The target is a STAS/SEC14 domain-containing protein from Pseudobdellovibrionaceae. The site on it is a mostly helical surface with a few loop residues, where hydrophobic side chains lie among charged ones.

The target sequence is: MLSYREDHTQKFIEFKVSGKLTREEFEAFVEKIQPRLEKWNGIRMVEVIENLDGVEVMALMKDIQFGLKNWGLFNRLEKCAVVADQKWVRSIAEAVDPLFKPEIKVFQPTQIEEARDWVLH

The binder is a 117-residue nanobody (VHH), which starts as: QVQLQESGGGLVQPGGSLRLSCAASGSDDSINVAGWYRQAPGKQRELVAAISYYGLTYYADSVKGRFTISRDNAKNTVYLQMNSLKPEDTAVYYCTAELIYDVPDYWGQGTQVTVSS

This is the structural model for those sequences.
């Protein structure tokens, strides 16, 4: 299941993946976010990941970066917070391109308000 | 280890169509990013198309609108539908897997596509 929200004034995007993500759900997310990535600069993003296994966490992180790279949109993000269980920290780190331009920080589920605050400052 | 087997290449006239298939087998049942590269004689290998695990696609400018990449994760198979073929599409086409950042981890043996009158 995927949920999405945004704030146009703050150039803020938050999405949450809870449980297995279908191709159709991911396509719907891309349709929502891609116009923002094409028009906004300095985007502040929070990604909340729960109830996914490590293969799915890896696939999600890699698919997002694949899209950004191939559309030339890596530079539209300024800060990206990933809210996930600490057991996925290594999988997330392994999936992230070392040359990825935005600042990336991982937060625990209990720190979601810290994550939201961090991306906005 | 992942093994990649291409099929569907051949000789076709300009304007014709071919469909390439790539079946993946090996120790793991998941492939994140799969793709097709091609190499014409005397040219460098070039990425033609790629598809991510959840279905995002990339196409080289020279093939956009003519080629379509797709995948069936249940069958571990990737396809390249090539329409409106031109002589400049003549090349050996390679299936690839785990295309991360610009470097695939796995390559097939290649299948020849020849577009000629």

Residues are numbered sequentially along each chain, not by an antibody scheme, and the nanobody's binding loops are CDR1, CDR2 and CDR3. Every structure and outcome here is computed, not measured. Each variant is built on the running best and compared with it.

The first variant makes L99F and D105L in CDR3, where neither Leu99 nor Asp105 has a steady contact with the target. In the modelled complex, it binds more favorably than the starting design. The new Phe99 only grazes target Lys62 and Leu105 makes no lasting contact, so the contacts do not explain the gain. Both mutations are carried forward.

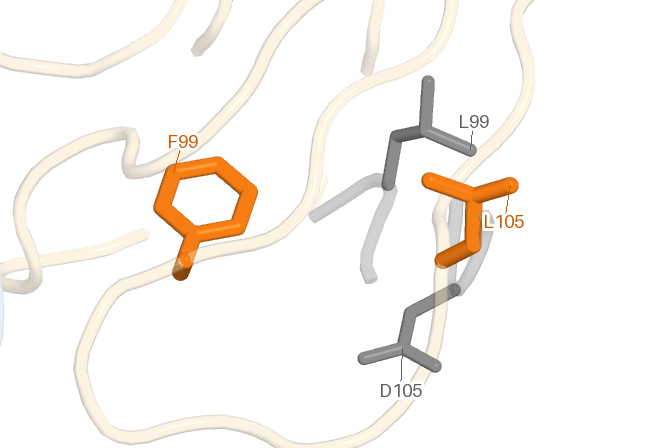
L99F and D105L, with the old binder laid onto the new pose, old side chains gray and new ones orange; target residues, blue in other close-ups, are too distant to draw. These views use one predicted model apiece and draw its polar contacts as dashes; the text counts only contacts that most of the models share.

Next come G55W and L56F in CDR2. Binder Gly55 brushes target Arg23 and Asp63, while Leu56 rests on the target's Phe26, Val30 and Phe66. Were the binder to take on this pair, the predicted result would be weaker binding. Trp55 reaches target Thr22, Arg23 and Phe26, and Phe56 trades target Val30 for Asp63, Ile64, Gly67 and Trp71. More contact need not mean a better fit: two large neighboring rings may crowd this patch.

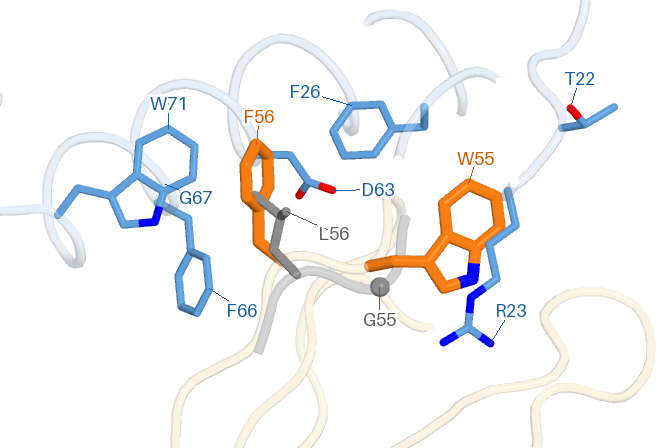
L56F and G55W among target Thr22, Arg23, Phe26, Phe66 and Trp71.

S52H and Y54V also alter CDR2. Ser52 hydrogen-bonds to target Asp63 and touches Phe66. Binder Tyr54 lies against target Leu21, Phe26, Ala59, Leu60 and Asp63, and its backbone also bonds to that aspartate. In the prediction, the pair appears to compromise binding severely. No reliable bound arrangement emerges, possibly because histidine is too bulky for the serine's place and valine too short for the tyrosine's.

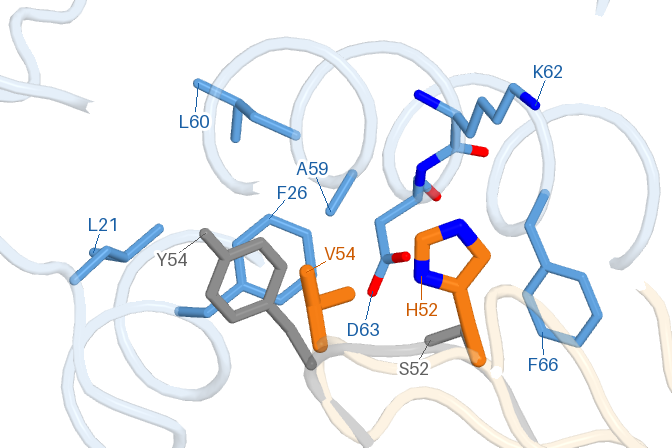
Y54V and S52H, laid onto the earlier design's pose, near target Leu21, Phe26, Asp63 and Phe66.

N32F replaces a CDR1 asparagine that touches target Lys62, and Y58F removes the hydroxyl from a CDR2 tyrosine lying against target Asn70. This variant is expected to leave the nanobody better able to bind. Phe32 spans target Lys62, Asp63 and Phe66, and binder Phe58 keeps the Asn70 contact, though binder Ala50 and Ile100 lose target Phe66 and Val55, respectively. A ring that covers the lysine's hydrocarbon stem and meets another aromatic ring is a plausible benefit, but either mutation could contribute. Both join the running best.

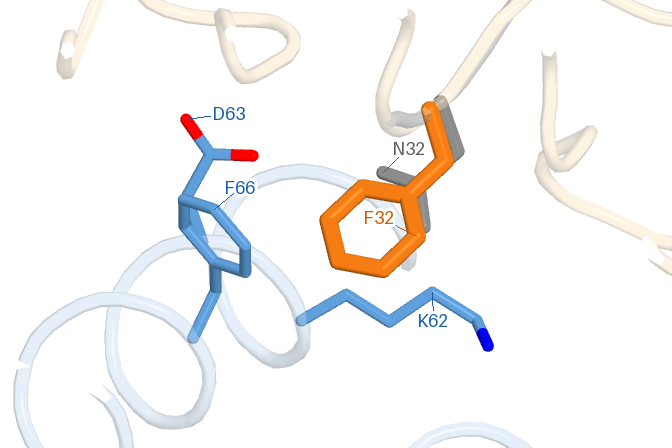
N32F beside target Lys62, Asp63 and Phe66.

F58Y restores the hydroxyl beside target Asn70, and P104R replaces a CDR3 proline with no steady target contact. Computed binding deteriorates versus the running best. Tyr58 only skims target Asn70, Arg104 finds no stable partner, and binder Phe32 loses target Phe66. The hydroxyl may be unwelcome, or removing the proline may loosen CDR3.

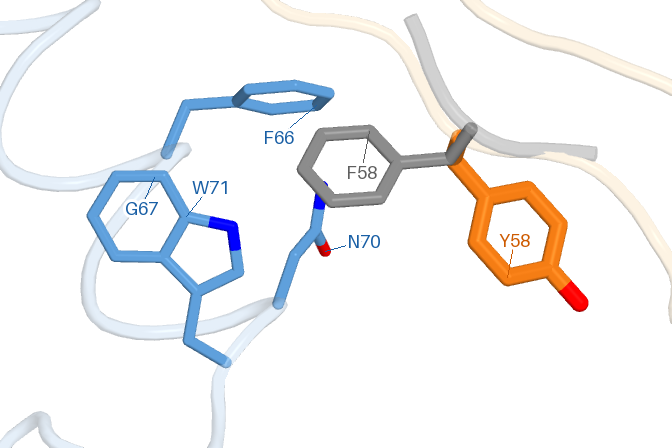
F58Y near target Phe66, Gly67, Asn70 and Trp71.

Y54W and I100F enlarge two binder side chains. Tyr54 has its earlier contacts plus a hydrogen bond to the backbone of target Glu56, and Ile100 in CDR3 rests on target Met58 and Ala59. Compared with the running best, the pair is predicted to reduce affinity sharply. Trp54 gains target Thr22 but loses Leu60 and the Glu56 bond, while Phe100 adds target Val55 and Lys62. Binder Phe32 again leaves target Phe66, suggesting that the extra bulk shifts how the loops sit.

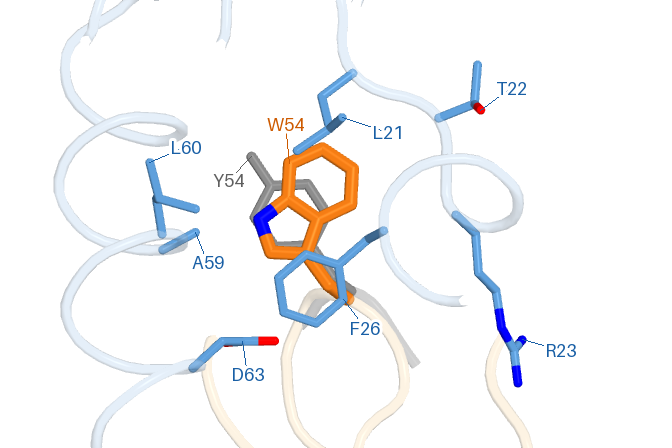
Y54W among target Leu21, Thr22, Phe26, Leu60 and Asp63.

F32Y adds a hydroxyl to the binder ring lying on target Lys62, Asp63 and Phe66, and Y54R replaces the tyrosine between target Leu21, Phe26 and Leu60. The variant is modelled to bind far less favorably than the running best. It cannot be placed on the target with confidence. One likely cost is putting arginine's charge in a largely hydrophobic pocket.

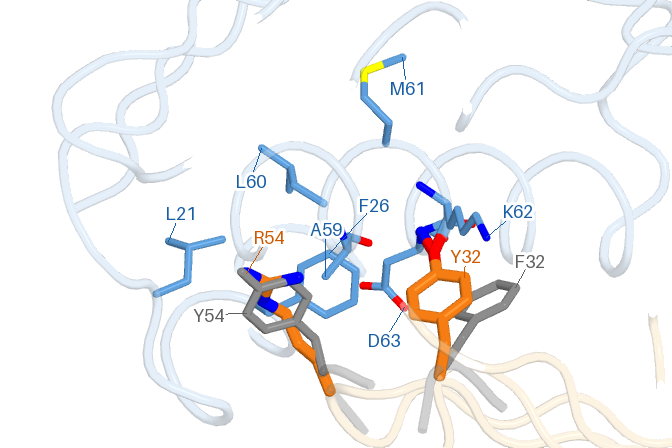
Y54R and F32Y with target Leu21, Phe26, Leu60, Lys62 and Asp63.

Y54W returns alongside L56R. Binder Tyr54 occupies that same pocket, and Leu56 now touches target Phe26, Val30, Phe66 and Trp71. Adopting both would bring a large predicted loss of binding. There is no dependable complex to inspect, but tryptophan lacks the tyrosine's hydroxyl, and arginine seems poorly matched to the leucine's nonpolar surroundings.

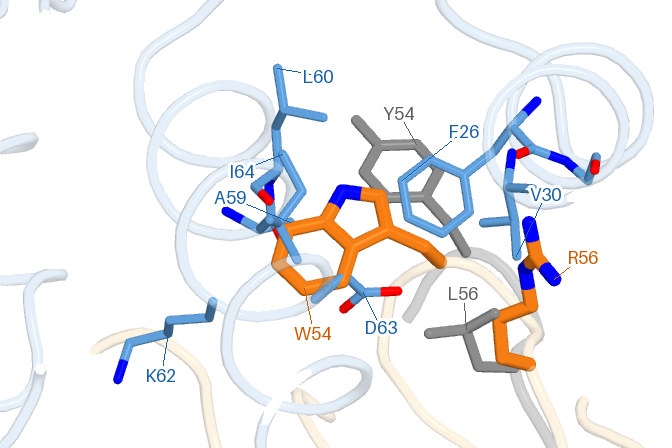
Y54W and L56R, laid onto the earlier design's pose, near target Phe26, Val30, Leu60 and Asp63.

F32T and L56Q put polar side chains at two binder positions that both touch target Phe66. By the calculation, they appear to compromise binding heavily. Thr32 retains only target Lys62, while Gln56 loses target Val30 and Trp71 and hydrogen-bonds to the Asp63 backbone. Binder Glu98 gains a salt bridge to target Lys62, and the backbone of binder Thr57 bonds to target Asn70. These polar links apparently cannot repay the lost hydrophobic packing, perhaps because polar groups must shed water to form them.

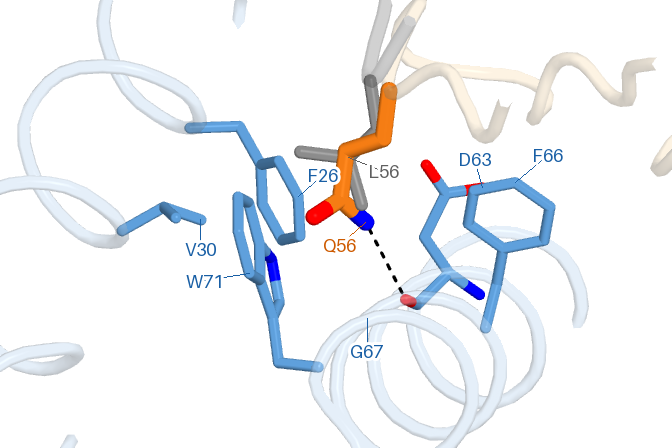
L56Q among target Phe26, Val30, Asp63, Phe66 and Trp71.

F58R changes the binder ring against target Asn70, and I100F the isoleucine on target Met58 and Ala59. The variant is expected to leave the nanobody much less able to bind. Arg58 still meets target Asn70 and Phe100 again spreads to target Val55 and Lys62, but binder Phe32 loses target Phe66 and Leu56 loses target Val30. Both variants with Phe100 thus disturb packing elsewhere, hinting that the ring is too large, although neither isolates it.

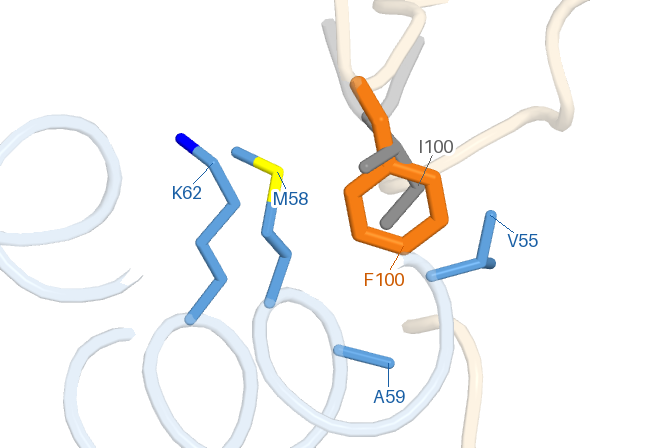
I100F beside target Val55, Met58, Ala59 and Lys62.

F32N returns the binder ring on target Lys62, Asp63 and Phe66 to asparagine, while I100G removes the side chain on target Met58 and Ala59. Predicted binding falls steeply versus the running best. Asn32 scarcely reaches target Lys62, and Gly100 holds no steady contact. Binder Ala50 regains target Phe66, but a methyl group is probably small compensation for two hydrophobic side chains.

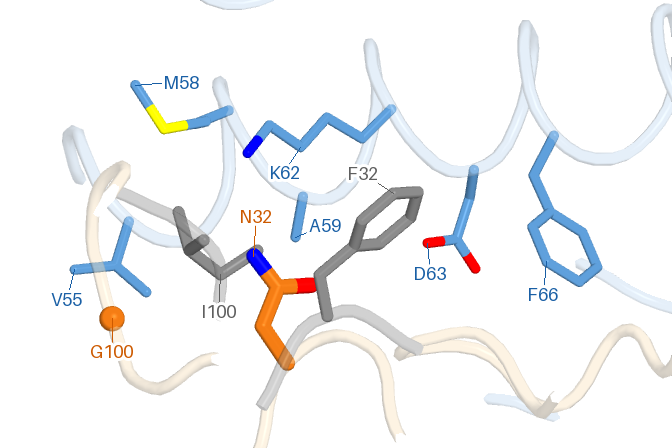
F32N and I100G near target Met58, Ala59, Lys62 and Phe66.

G55W is now paired with V103D. Binder Gly55 lightly touches target Arg23, Glu27 and Asp63, and Val103 in CDR3 has no steady contact. The pair is predicted to enhance affinity over the running best. Trp55 lies against target Thr22 and Arg23, Asp103 finds no lasting partner, and binder Leu56 exchanges target Val30 for Asp63. The broad indole ring plausibly helps by covering the edge of the site, which suggests that the earlier G55W variant suffered from L56F or from the combination. Both mutations are carried forward.

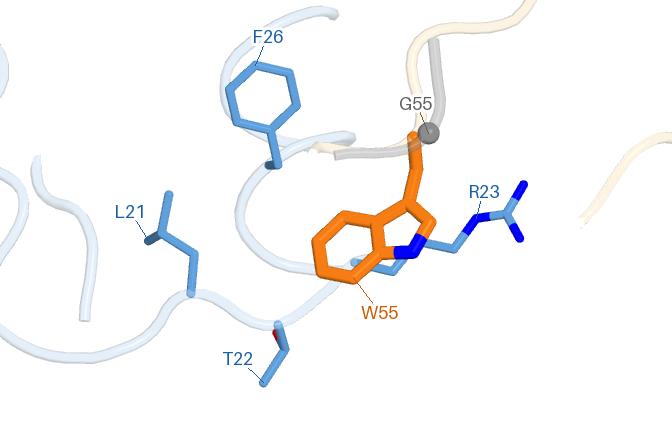
G55W beside target Leu21, Thr22, Arg23 and Phe26.

S52N lengthens the binder side chain bonded to target Asp63, and I100G again removes the one on target Met58 and Ala59. In the modelling, this variant binds far less favorably than the running best, and no convincing complex forms. Asparagine can make hydrogen bonds but may not fit where serine does, and the missing isoleucine could matter as much.

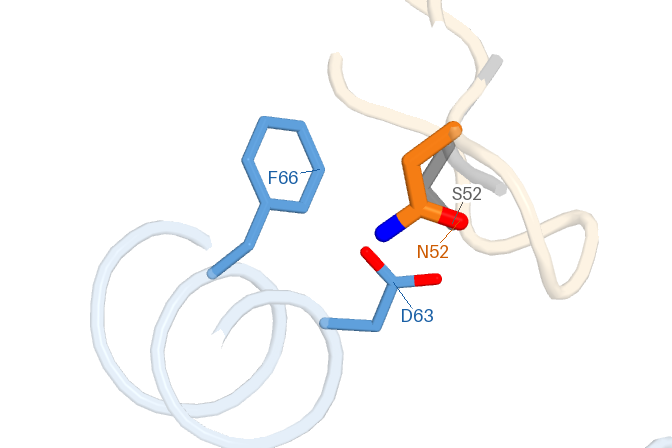
S52N with target Asp63 and Phe66.

Y54N and L56Q place amides at two CDR2 positions that share target Phe26, with Tyr54 also on target Leu21 and Leu60, and Leu56 on target Phe66 and Trp71. Were the binder to take them on, the computed result would be a major loss of binding. Its position on the target becomes uncertain, presumably because amides are poor cover for this hydrophobic surface.

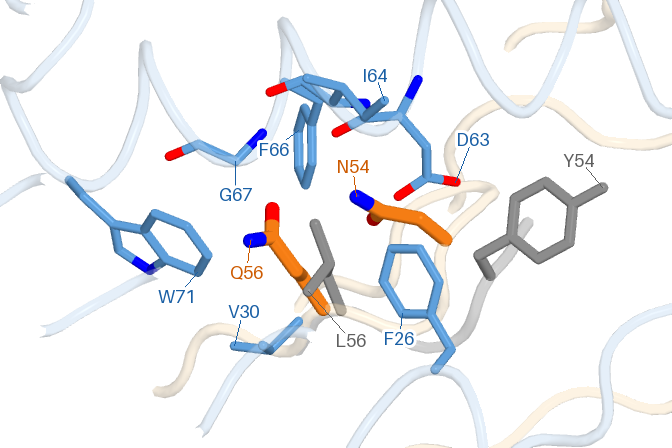
Y54N and L56Q, laid onto the earlier design's pose, near target Phe26, Asp63, Phe66 and Trp71.

Y53L and Y101S replace two other binder tyrosines. Tyr53 in CDR2 touches target Val55 and Ala59, while Tyr101 in CDR3 touches target Val55 and Met58 and hydrogen-bonds to the target's Gly54 backbone. In the prediction, the pair appears to weaken binding greatly. Leu53 keeps only its backbone bond to target Asp63, Ser101 has no steady contact, and binder Tyr54 loses target Ala59 and the Glu56 bond. The two rings probably cover the region around target Val55 and may also brace Tyr54.

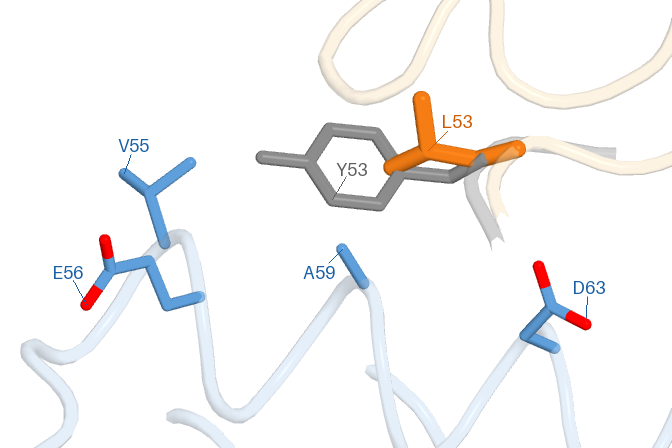
Y53L near target Val55, Glu56, Ala59 and Asp63.

S30L changes a CDR1 serine that grazes target Val55, and W55F shrinks the binder ring on target Thr22 and Arg23. The variant is expected to leave the nanobody less able to bind. Leu30 makes no more contact than serine did, and Phe55 holds target Arg23 without Thr22. Binder Tyr53, Tyr54 and Leu56 also lose contacts, including the bond to target Glu56, so tryptophan may help position the whole loop.

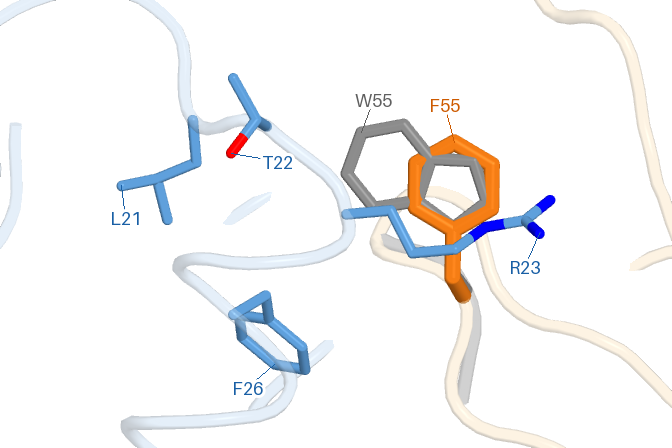
W55F beside target Leu21, Thr22, Arg23 and Phe26.

F32I and S52T introduce branched side chains, replacing the binder ring on target Lys62, Asp63 and Phe66 and the serine bonded to that aspartate. Compared with the running best, they are predicted to reduce affinity. Thr52 preserves the hydrogen bond, whereas Ile32 touches target Ala59 and Lys62 but misses Asp63 and Phe66. The retained hydroxyl may be why this loss is milder than those with histidine or asparagine at binder position 52, though the partner mutations differ.

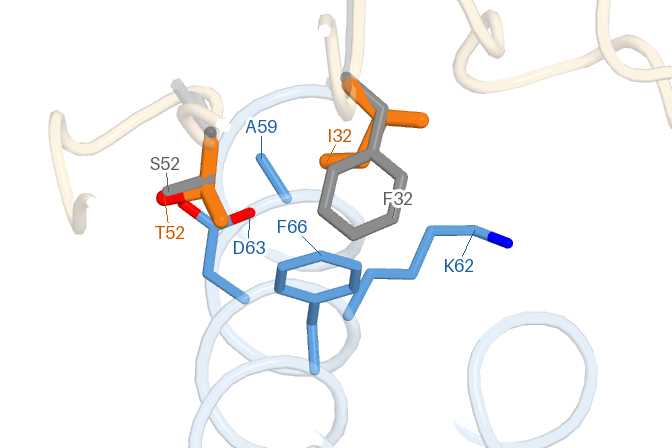
F32I and S52T with target Ala59, Lys62, Asp63 and Phe66.

F32Y and Y53H make two binder rings more polar: Phe32, on target Lys62, Asp63 and Phe66, and Tyr53, on target Val55 and Ala59. In the computed complex, the variant binds far less favorably than the running best. Tyr32 gains a hydrogen bond to the target's Lys62 backbone but leaves Phe66, and His53 gives up target Val55. Binder Ile100 also loses target Ala59. Once more, a new hydrogen bond seems a poor trade for nonpolar packing.

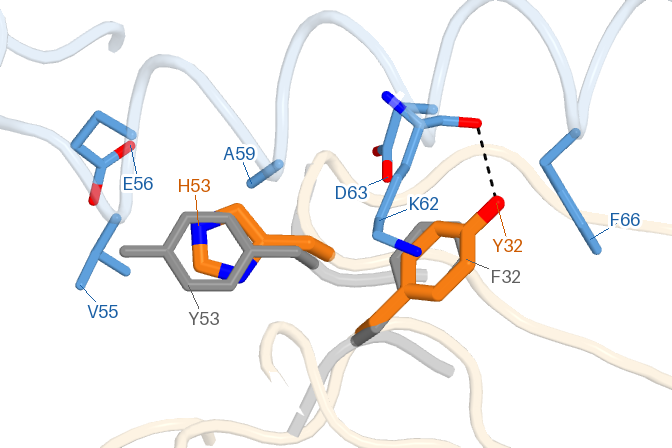
F32Y and Y53H near target Val55, Ala59, Lys62, Asp63 and Phe66.

W55G removes the binder's indole from target Thr22 and Arg23, and E98D shortens a CDR3 glutamate that just reaches target Lys62. Taking on both would cause a large predicted loss of binding. Gly55 merely brushes target Asp63, Asp98 has no steady contact, and binder Tyr53 and Leu56 lose target Val55 and Asp63, respectively. This supports a role for Trp55 in seating CDR2, though E98D may share the cost.

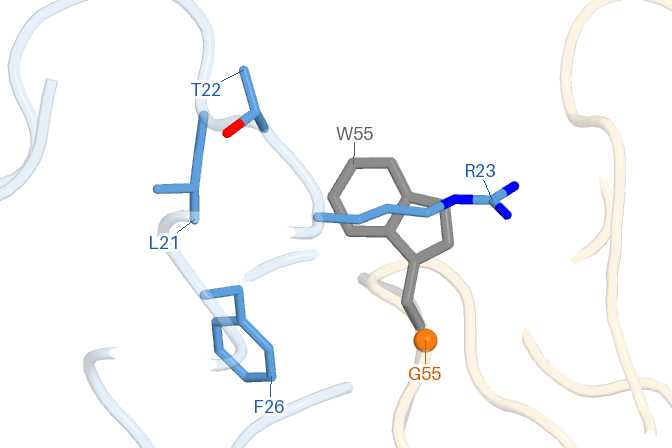
W55G beside target Leu21, Thr22, Arg23 and Phe26.

The overall best design carries N32F, G55W, Y58F, L99F, V103D and D105L. Its interface is modelled with confidence, and it is predicted to bind far better than the start.

Its sequence is: QVQLQESGGGLVQPGGSLRLSCAASGSDDSIFVAGWYRQAPGKQRELVAAISYYWLTFYADSVKGRFTISRDNAKNTVYLQMNSLKPEDTAVYYCTAEFIYDDPLYWGQGTQVTVSS

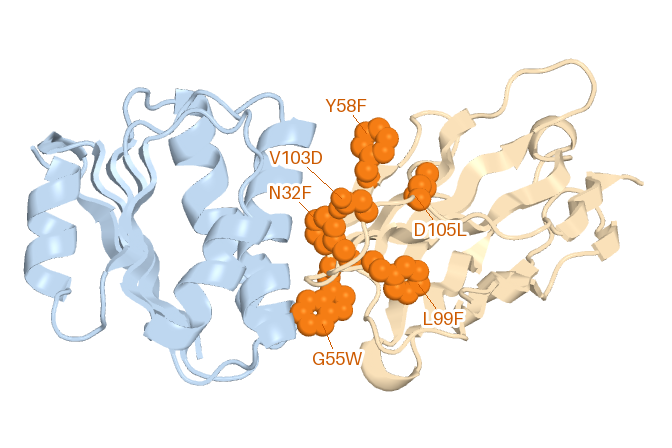
The whole final complex, with the target pale blue, the binder pale orange and the side chains that differ from the start as orange spheres.

Against this target, the predictions favor hydrophobic and aromatic packing around a polar anchor, target Asp63. CDR2 carries most of the interface, bonding to that aspartate through the small hydroxyl side chain of Ser52 and the backbones of Tyr53 and Tyr54. Binder position 54 favors tyrosine, which fills the pocket of target Leu21, Phe26 and Leu60 while bonding to the Glu56 backbone. Position 55 favors tryptophan over target Thr22 and Arg23, and position 56 a medium-sized leucine against target Phe26, Phe66 and Trp71.

Around this core, the predictions favor phenylalanine at binder position 32, joining binder Val33 on target Phe66, while binder Tyr53, Ile100 and Tyr101 cover target Val55, Met58 and Ala59. The binder's Phe58, Phe99, Asp103 and Leu105 are retained without a clear contact role in the final complex.

The predictions disfavor charged or amide side chains at binder positions 54 and 56, larger residues at 52, polar ones at 32, either glycine or a bulky ring at 100, and smaller replacements for the rings at 53, 55 and 101. Because the mutations come in pairs, each of these preferences is an inference. Across the variants, new contacts tend not to pay when they displace the packing of binder Phe32 on target Phe66 or disturb binder Tyr54 in its pocket.